Researcher: The target is dUTP diphosphatase from Corynebacterium: MQANLPTNYAHARRQGDAGLDLRAAGDTPHHIPAGAIRIIPTEITGEMLNLDPQHVALVCPRSGLAARGITVANSPGIIDAGYTGIIQVIIKNQGYSSFRVTPGDRIAQLLIMPHLGAQYFGDGTGERGTQSLGSSGLE

The starting antibody Fv, with heavy (HC) and light (LC) chains each numbered sequentially, is: VH: EVKLQESGGGLVQPGGSLKLSCATSGFTFSESYMYWVRQTPEKRLEWVAYILLDGGIAYYPDTVKGRFTISRDNAKNTLYLQMSRLKSEDTAMYYCARRPLGSYMDYWGQGTTVTVSS VL: DIVLTQSPSSLSASLGDTITITCHASQNIDDYLSWYQQKPGNIPKLLIYKASNLQTGVPSRFSGSGSGTGFTLTISSLQPEDIATYYCQQSYEYPLTFGGGTKLEIK

Predicted starting complex, target first:
């Protein structure tokens, strides 16, 4: 099985890399003040990933950004099979100065992993669809 | 060849509704940001809506927010603009426009005219 | 919203002239400014993106400069086909906005 990535994504990866860089979507920059959290849409969708139920995608920080205090607030962010919407990154600026995301910047990375969820917890029957960011609630 | 063809314009009364379509071909639609721009009779250009790749995230100026909805059908390579509660100031030529991922190039269609008059 | 003010609103010049058009932004927009050309009877076309980068196929007599709040489009060696209205457009933040346009005529 294979993801259906945007045209230039495959050739941008180096041989042996485990992760896929996630790039900020849209035409406008994002300014993230010190201490702030911002939700940044990316150029990758769950539909493009085409995950099977035995795999999960993890949204992880990039080391260069993490060294500058820029991290993924919910790392690793969980992208379940069946999610088809835009993958969004919850960026936290833990630094002391403003951070700027320019369109196309690599703001996180995506790792695909096998998982044992159904084996240990049983199969789910609900649909995920395009819901994201707190769709499961606190109940 | 990149083609964008708008349709669905026409004459409508104030308060009315209209749905514009933009049929596209010659490029990977699902890898393009799409938007609508209008040109008023006074030749002013106004951006009216912008949509990301899957249609789940869209942006609007306050002048149309709540009245206009941009959407896309990637399976049909088609962009839409649903307009409601139309006002005389919405009278314009409406262009469908495309911006590919990783590019600042944009491509505009030929436009469709919307006239709102009582 | 970011307001873009173009100057002049219209301009008349001779073939071979060098002309400039300015665009002033109501706040800092870094270099997130584009220039469009709309020839009579035609749709607008992108000339310059990110303040100074020429779009593919645009003649080198067009150039753009500026950052922050002040931007300039320069056309050297003016040609008959340069008769058009020129618009600036910012992409620093939503809503995206256009300048009011500058109509260029050849006298």
């Amino acid at each position: 099985m294979q993801a259906n990535l945007p045209t230039n994504y495959a050739h941008a990866r180096r041989q042996g890399d485990a992760g896929l860089d996630l790039r900020a979507a849209g035409d406008t920059p994002h300014h993230i003040p010190a201490g702030a959290i911002r939700i940044i849409p990316t150029e990758i969708t769950g539909e493009m990933l085409n995950l099977d139920p035995q795999h999960v995608a993890l949204v992880c920080p990039r080391s260069g950004l993490a060294a500058r205090g820029i991290t993924v607030a919910n790392s690793p962010g969980i992208i379940d099979a069946g999610y088809t919407g835009i993958i969004q990154v919850i960026i936290k600026n833990q630094g002391y100065s403003s951070f700027r995301v320019t369109p196309g910047d690599r703001i996180a990375q995506l790792l695909i992993m096998p998982h044992l969820g159904a084996q240990y917890f049983g199969d789910g029957t609900g649909e995920r669809g395009t819901q994201s960011l707190g769709s499961s609630g606190l109940e | 060849e990149v083609k964008l063809q708008e349709s669905g314009g026409g004459l409508v009364q104030p308060g009315g509704s209209l749905k514009l379509s933009c049929a596209t071909s010659g490029f990977t639609f699902s890898e393009s940001y799409m938007y609508w721009v209008r040109q008023t009779p006074e030749k002013r250009l106004e951006w009216v809506a912008y949509i990301l790749l899957d249609g789940g995230i869209a942006y609007y100026p306050d002048t149309v927010k709540g009245r206009f909805t941009i959407s896309r059908d990637n399976a049909k390579n088609t962009l839409y603009l649903q307009m409601s509660r139309l006002k005389s100031e919405d009278t314009a030529m409406y262009y469908c426009a495309r911006r590919p991922l990783g590019s600042y190039m944009d491509y505009w269609g030929q436009g469709t005219t919307v006239t709102v008059s009582s | 919203d970011i307001v873009l003010t173009q100057s002049p609103s219209s301009l008349s010049a001779s073939l071979g002239d060098t002309i400039t058009i300015t665009c002033h932004a109501s706040q800092n927009i870094d270099d997130y400014l584009s220039w469009y050309q709309q020839k009579p009877g035609n749709i607008p076309k992108l000339l310059i993106y990110k303040a100074s980068n020429l779009q593919t196929g645009v003649p080198s007599r067009f150039s753009g400069s500026g950052s922050g709040t002040g931007f300039t489009l320069t056309i050297s060696s003016l040609q008959p086909e340069d008769i058009a209205t020129y618009y600036c457009q910012q992409s620093y933040e939503y809503p995206l906005t256009f300048g009011g346009g500058t109509k260029l005529e050849i006298k």

Every structure and binding outcome here is a computational prediction, not a measurement.

LC Tyr32 rests against target Pro29 and Pro103 and hydrogen-bonds to target Arg100. Is LC Y32M worth it?

Modeller: Probably not; binding is predicted to fall sharply. The mutant has no reliable docked position. A flexible methionine is likely a poor substitute for a flat ring against prolines.

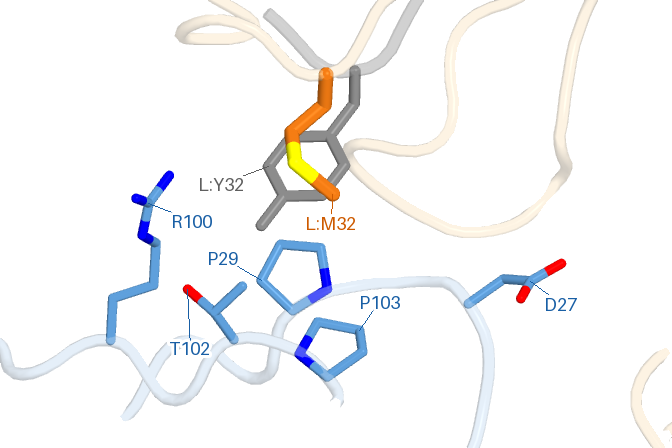
LC Y32M near target Pro29, Arg100 and Pro103, with the old side chain gray, the new one orange and target residues blue. In every panel, a dashed line is a polar contact in that particular model; a bond that most other predictions lack is treated as absent in the text.

Researcher: HC Glu31 contacts target Pro6 and hydrogen-bonds to Thr7, while HC Arg99 salt-bridges target Asp27. Could HC E31S + HC R99Y give a tighter hold?

Modeller: No, a much looser hold is predicted, with no dependable placement. Serine may be too short and tyrosine lacks the positive charge, but their effects can't be separated.

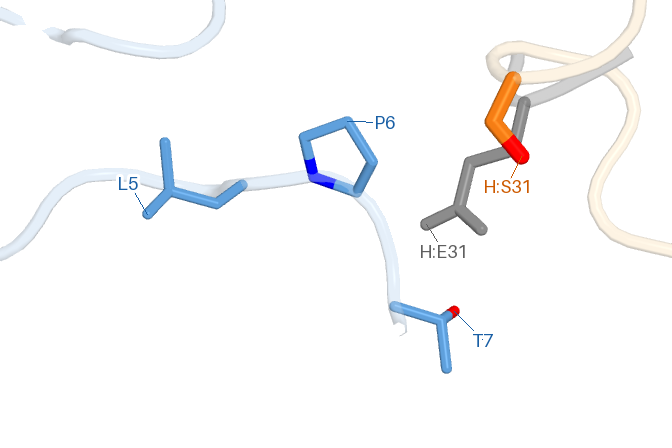
HC E31S, overlaid on the parent's pose, near target Pro6 and Thr7.

Researcher: HC Asp54 lies against target Thr45, Gly85 and Ile86, hydrogen-bonding to Ile86's backbone. LC Ser91 grazes target Asp27, Thr28 and Pro29. Does HC D54L + LC S91F bind better or worse than the parent?

Modeller: Far worse, by prediction, and the binding geometry is uncertain. Leucine's side chain cannot hydrogen-bond, and phenylalanine may crowd the target loop.

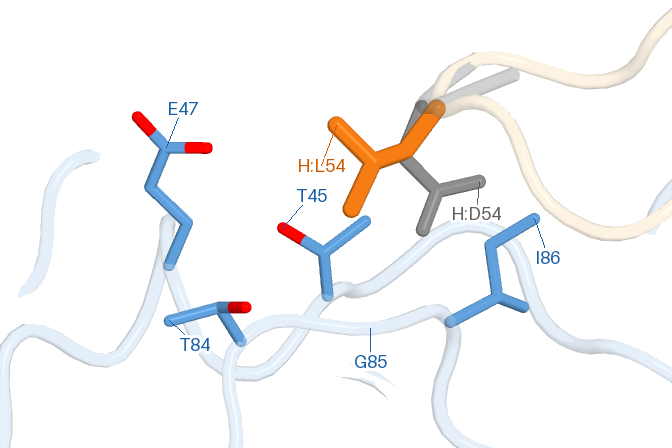
HC D54L near target Thr45, Gly85 and Ile86.

Researcher: HC Leu53 brushes target Glu43, Met48 and Ile86, HC Arg99 pairs with target Asp27, and HC Leu101 meets target Pro6 and Glu43. Rate HC L53F + HC R99K + HC L101P.

Modeller: It hurts predicted binding badly, leaving no trustworthy arrangement. Lysine keeps the charge, but its shorter reach, the added ring or a proline reshaping CDR-H3 could each be responsible.

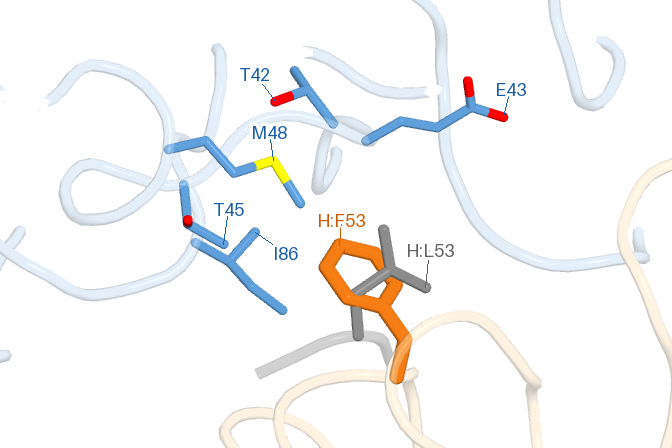
HC L53F near target Glu43, Met48 and Ile86.

Researcher: HC Leu53 and HC Asp54 both border target Ile86, and LC Tyr32 covers the two target prolines. Would HC L53I + HC D54N + LC Y32N be worth keeping?

Modeller: No, predicted binding declines, and the docking is unresolved. Losing the ring again is a plausible cause, though the HC swaps may contribute.

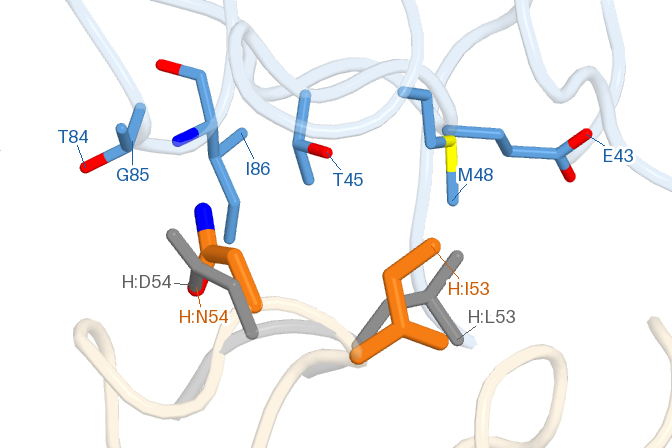
HC L53I + HC D54N, overlaid on the parent's pose, near target Glu43, Thr45 and Ile86.

Researcher: HC Ile57 nestles against target Pro41, Ile86 and Gln88. Is HC I57V worth a try?

Modeller: Probably not; a large drop in binding is expected, with no settled pose. Valine is only one carbon smaller, which suggests this largely hydrophobic patch needs isoleucine's full reach.

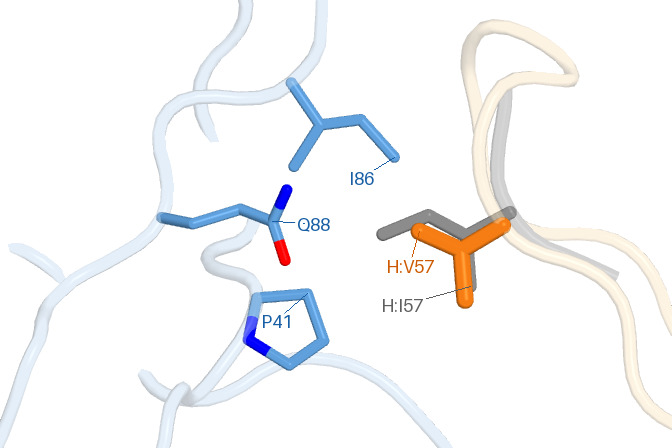
HC I57V near target Pro41, Ile86 and Gln88.

Researcher: LC Leu96 only skims target Thr28. Could LC L96K tighten the hold?

Modeller: Yes, a much tighter hold is predicted, so this becomes the parent. Lysine salt-bridges target Asp27 and hydrogen-bonds to Thr28. HC Tyr35 gains a hydrogen bond to Asp27, while HC Tyr50 shifts its bond to that residue's backbone and meets target Gly26. A positive charge likely suits this acidic spot better than an underused leucine.

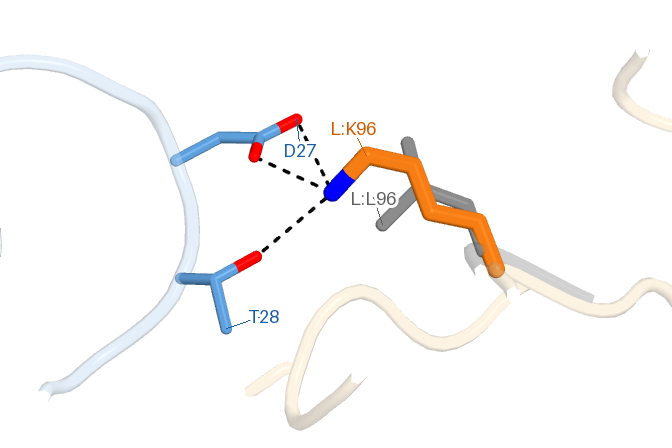
LC L96K near target Asp27 and Thr28.

Researcher: HC Tyr50 now covers target Gly26 and Asp27, with that backbone bond, and LC Tyr32 touches just target Pro29 and Pro103. Is HC Y50F + LC Y32F better or worse?

Modeller: Better, the prediction says, and both swaps carry forward. HC Phe50 loses the bond but keeps the packing, LC Phe32 adds target Thr102, and LC Lys96 settles against target Asp27. The rings seem to matter more than the hydroxyls, though neither swap can take sole credit.

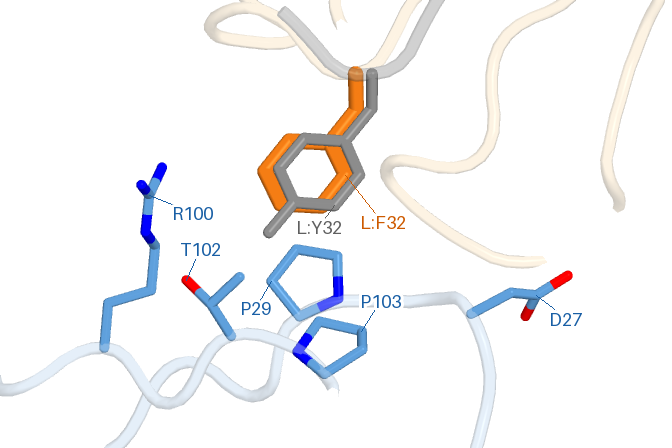
LC Y32F near target Pro29, Thr102 and Pro103.

Researcher: HC Glu31 grips target Pro6 and Thr7, HC Leu52 contacts target Pro41 and Ile86, and HC Asp54 bonds to Ile86's backbone. How does HC E31D + HC L52V + HC D54N rate?

Modeller: It hurts modelled binding greatly. HC Asp31 keeps its hydrogen bonds but packs less, HC Val52 scarcely reaches the target, and HC Asn54 loses the backbone bond. LC Ser91 and LC Lys96 also lose hydrogen bonds to the target's Asp27–Thr28 stretch. Conservative swaps may together loosen the whole fit.

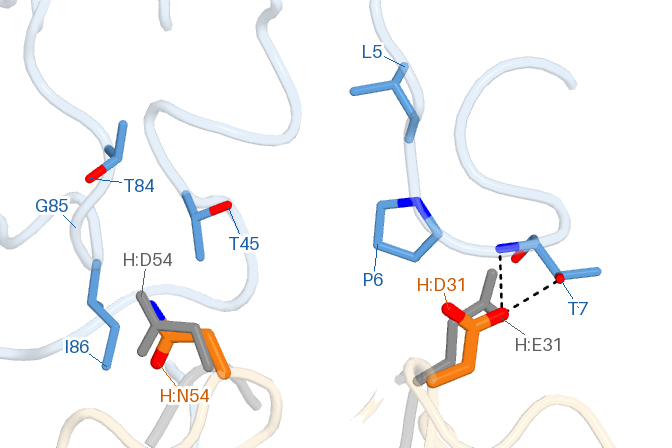
HC D54N + HC E31D near target Pro6, Thr7, Thr45 and Ile86.

Researcher: HC Tyr33 lies over target Ala25 and Gly26, bonding to Gly26's backbone, and HC Tyr35 bonds to target Asp27. If adopted, would HC Y33K + HC Y35D be worth keeping?

Modeller: No, computed binding declines steeply, and no convincing complex emerges. Both rings go, and the new aspartate may repel target Asp27.

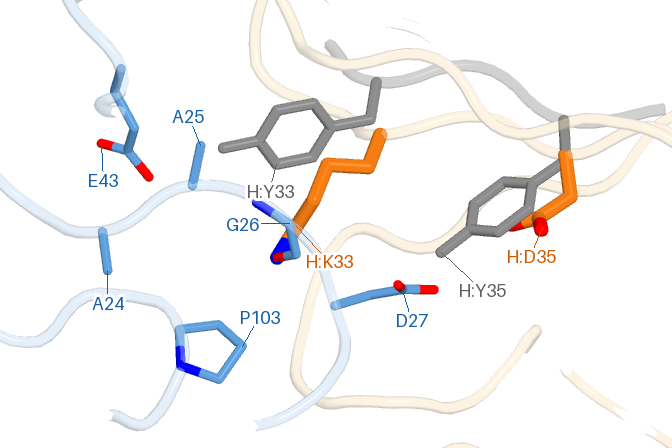
HC Y33K + HC Y35D near target Ala25, Gly26 and Asp27.

Researcher: HC Asp54 contacts target Thr45 and Ile86, and HC Tyr59 just brushes target Pro41. Is HC D54K + HC Y59L worthwhile?

Modeller: Probably not; binding is predicted to fall a long way. HC Lys54 touches target Thr45 and Met48 but leaves Ile86, and HC Leu59 makes no lasting contact. HC Phe50's packing and an LC Ser91 hydrogen bond also go. Lysine cannot accept a hydrogen bond as aspartate can, which may be part of the cost.

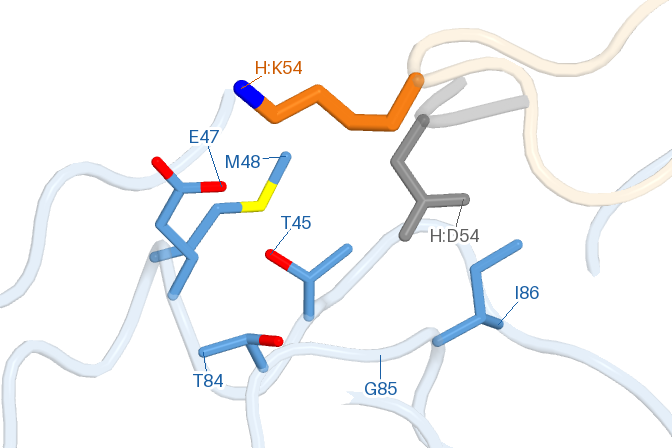
HC D54K near target Thr45, Met48 and Ile86.

Researcher: LC Tyr94 hydrogen-bonds to target Asp27 and leans on Thr28. Could LC Y94S strengthen the hold?

Modeller: No, a looser hold is expected. Serine hardly reaches target Thr28. HC Arg99 gains a bond to target Gly26's backbone, but it, HC Ile57 and LC Phe32 each lose some packing. Those wider shifts may matter as much as the missing ring.

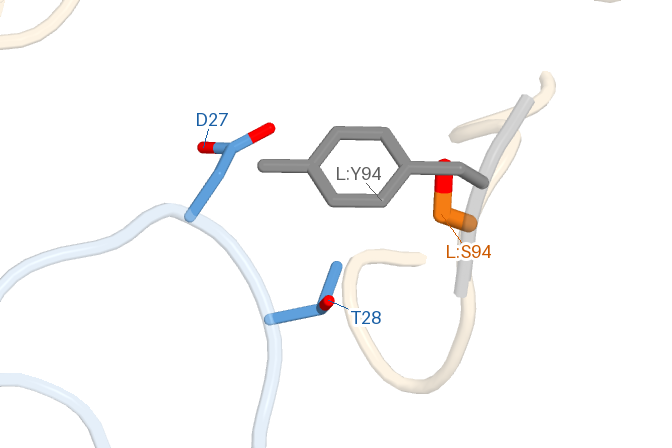
LC Y94S near target Asp27 and Thr28.

Researcher: HC Gly102 has no stable contact, while LC Ser91 and LC Tyr94 both engage target Asp27 and Thr28. Does HC G102W + LC S91T + LC Y94D leave binding better or worse?

Modeller: Better in the prediction, so all three enter the parent. HC Trp102 reaches target Tyr9 and Arg23, and LC Thr91 keeps serine's hydrogen bonds while adding packing on target Asp27. However, LC Asp94 puts a like charge near Asp27, and LC Lys96 loses its bond to target Thr28. The new packing plausibly outweighs those costs, but no swap is isolated.

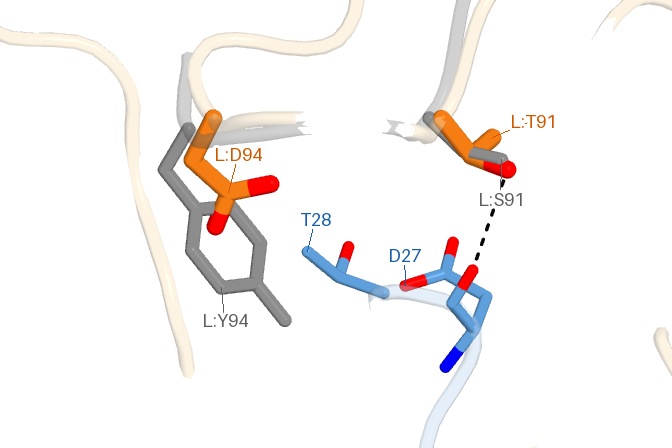
LC S91T + LC Y94D near target Asp27 and Thr28.

Researcher: HC Tyr59 makes only glancing contact with target Pro41. Does HC Y59N help, hurt or do nothing?

Modeller: It hurts predicted binding. Asparagine has no persistent target contact, but losing so faint a touch doesn't really explain the decline.

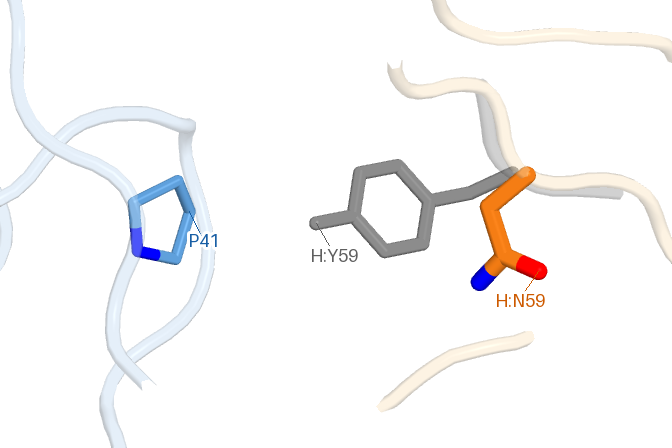
HC Y59N near target Pro41.

Researcher: HC Phe50 covers target Gly26 and Asp27. LC Tyr92 lies against target Pro29 and His31, hydrogen-bonding to the histidine. Would HC F50S + LC Y92S be worth keeping?

Modeller: No, modelled binding drops heavily. HC Ser50 falls out of contact, and LC Ser92 bonds to target Arg100 instead. HC Arg99 gains a salt bridge to target Asp27 and a bond to Gly26's backbone, yet these polar gains apparently cannot replace two rings.

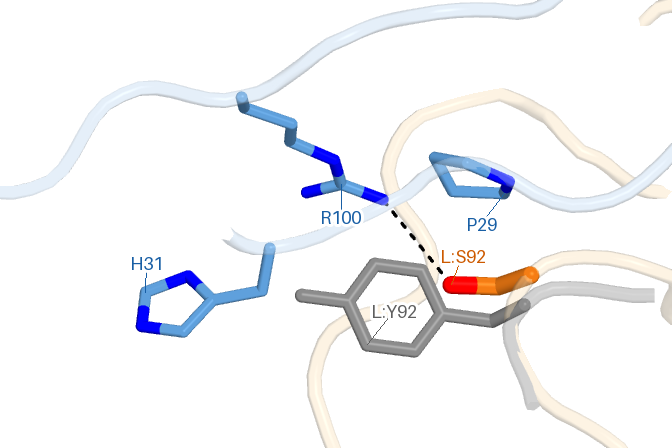
LC Y92S near target Pro29, His31 and Arg100.

Researcher: HC Tyr33, HC Tyr35 and HC Asp54 hydrogen-bond to target Gly26, Asp27 and Ile86, respectively. Is HC Y33F + HC Y35F + HC D54G worth making?

Modeller: Probably not; predicted binding falls sharply, with no credible docked structure. All three bonding groups vanish. These hydroxyls may matter more than those removed earlier, but the glycine could also explain it.

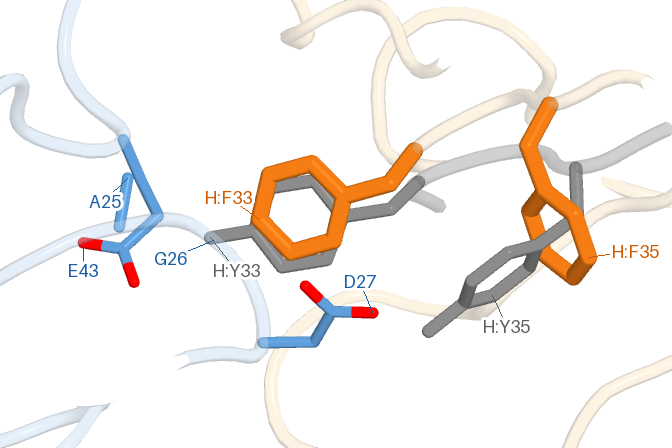
HC Y33F + HC Y35F near target Ala25, Gly26 and Asp27.

Researcher: HC Glu31 holds target Pro6 and Thr7, HC Tyr33 covers target Ala25 and Gly26, and LC Asp30 salt-bridges target Arg100. Could HC E31S + HC Y33T + LC D30E give a tighter hold?

Modeller: No, the computed hold is far looser. LC Glu30 keeps the salt bridge and adds packing, but HC Ser31 retains only target Pro6, HC Thr33 disengages, and LC Thr91 loses its bond to target Thr28. Despite some gains elsewhere, the shortened HC side chains probably cost too much.

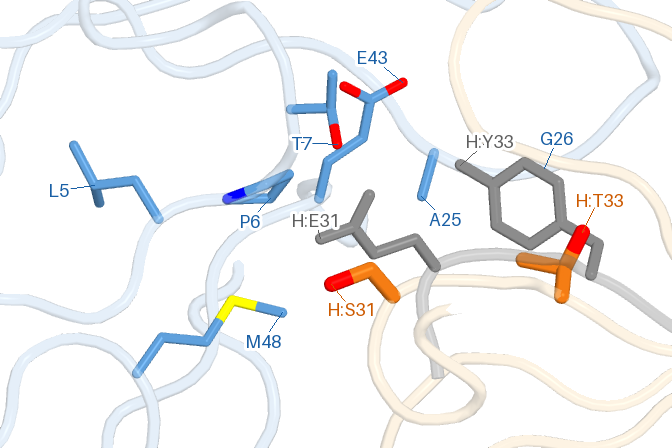
HC E31S + HC Y33T near target Pro6, Thr7, Ala25 and Gly26.

Researcher: Which design comes out best overall?

Modeller: The one carrying HC Y50F + HC G102W + LC Y32F + LC S91T + LC Y94D + LC L96K. Its interface is confidently modelled, and it is predicted to bind far better than the start: VH: EVKLQESGGGLVQPGGSLKLSCATSGFTFSESYMYWVRQTPEKRLEWVAFILLDGGIAYYPDTVKGRFTISRDNAKNTLYLQMSRLKSEDTAMYYCARRPLWSYMDYWGQGTTVTVSS VL: DIVLTQSPSSLSASLGDTITITCHASQNIDDFLSWYQQKPGNIPKLLIYKASNLQTGVPSRFSGSGSGTGFTLTISSLQPEDIATYYCQQTYEDPKTFGGGTKLEIK

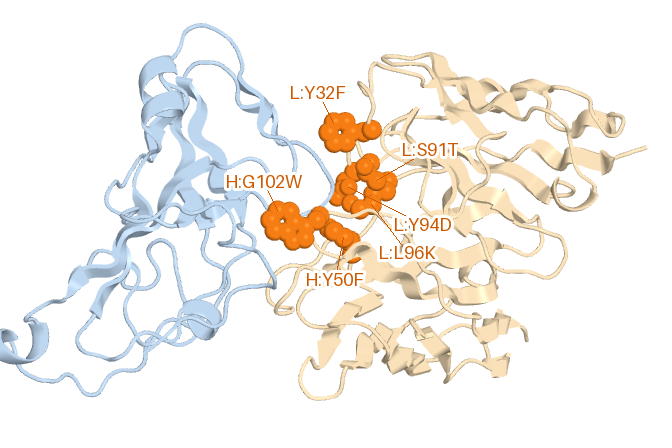
The final complex, with the target pale blue, the binder pale orange and changed side chains as orange spheres.

Researcher: What does this target want from a binder?

Modeller: The predictions favor surrounding target Asp27 with a positive charge at LC 96, the clearest single gain, plus HC Tyr35, HC Arg99 and a small hydroxyl side chain at LC 91. They favor rings at HC 33 and HC 50 over target Ala25 to Asp27, and at LC 32 and LC 92 around target Pro29. HC Trp102 adds packing, though its benefit appears only in combination, and LC Asp94 may merely be tolerated.

The target's Pro41–Ile86 patch appears to need full-sized aliphatic side chains, HC Leu52 and especially HC Ile57, with HC Asp54 bonding to the backbone. HC Glu31 suits target Thr7, and an acid at LC 30 pairs with target Arg100. The predictions argue against shrinking the hydrophobic contacts, replacing those rings with small or flexible residues, stripping several hydrogen bonds at once, or treating a lightly touching residue like HC Tyr59 as expendable.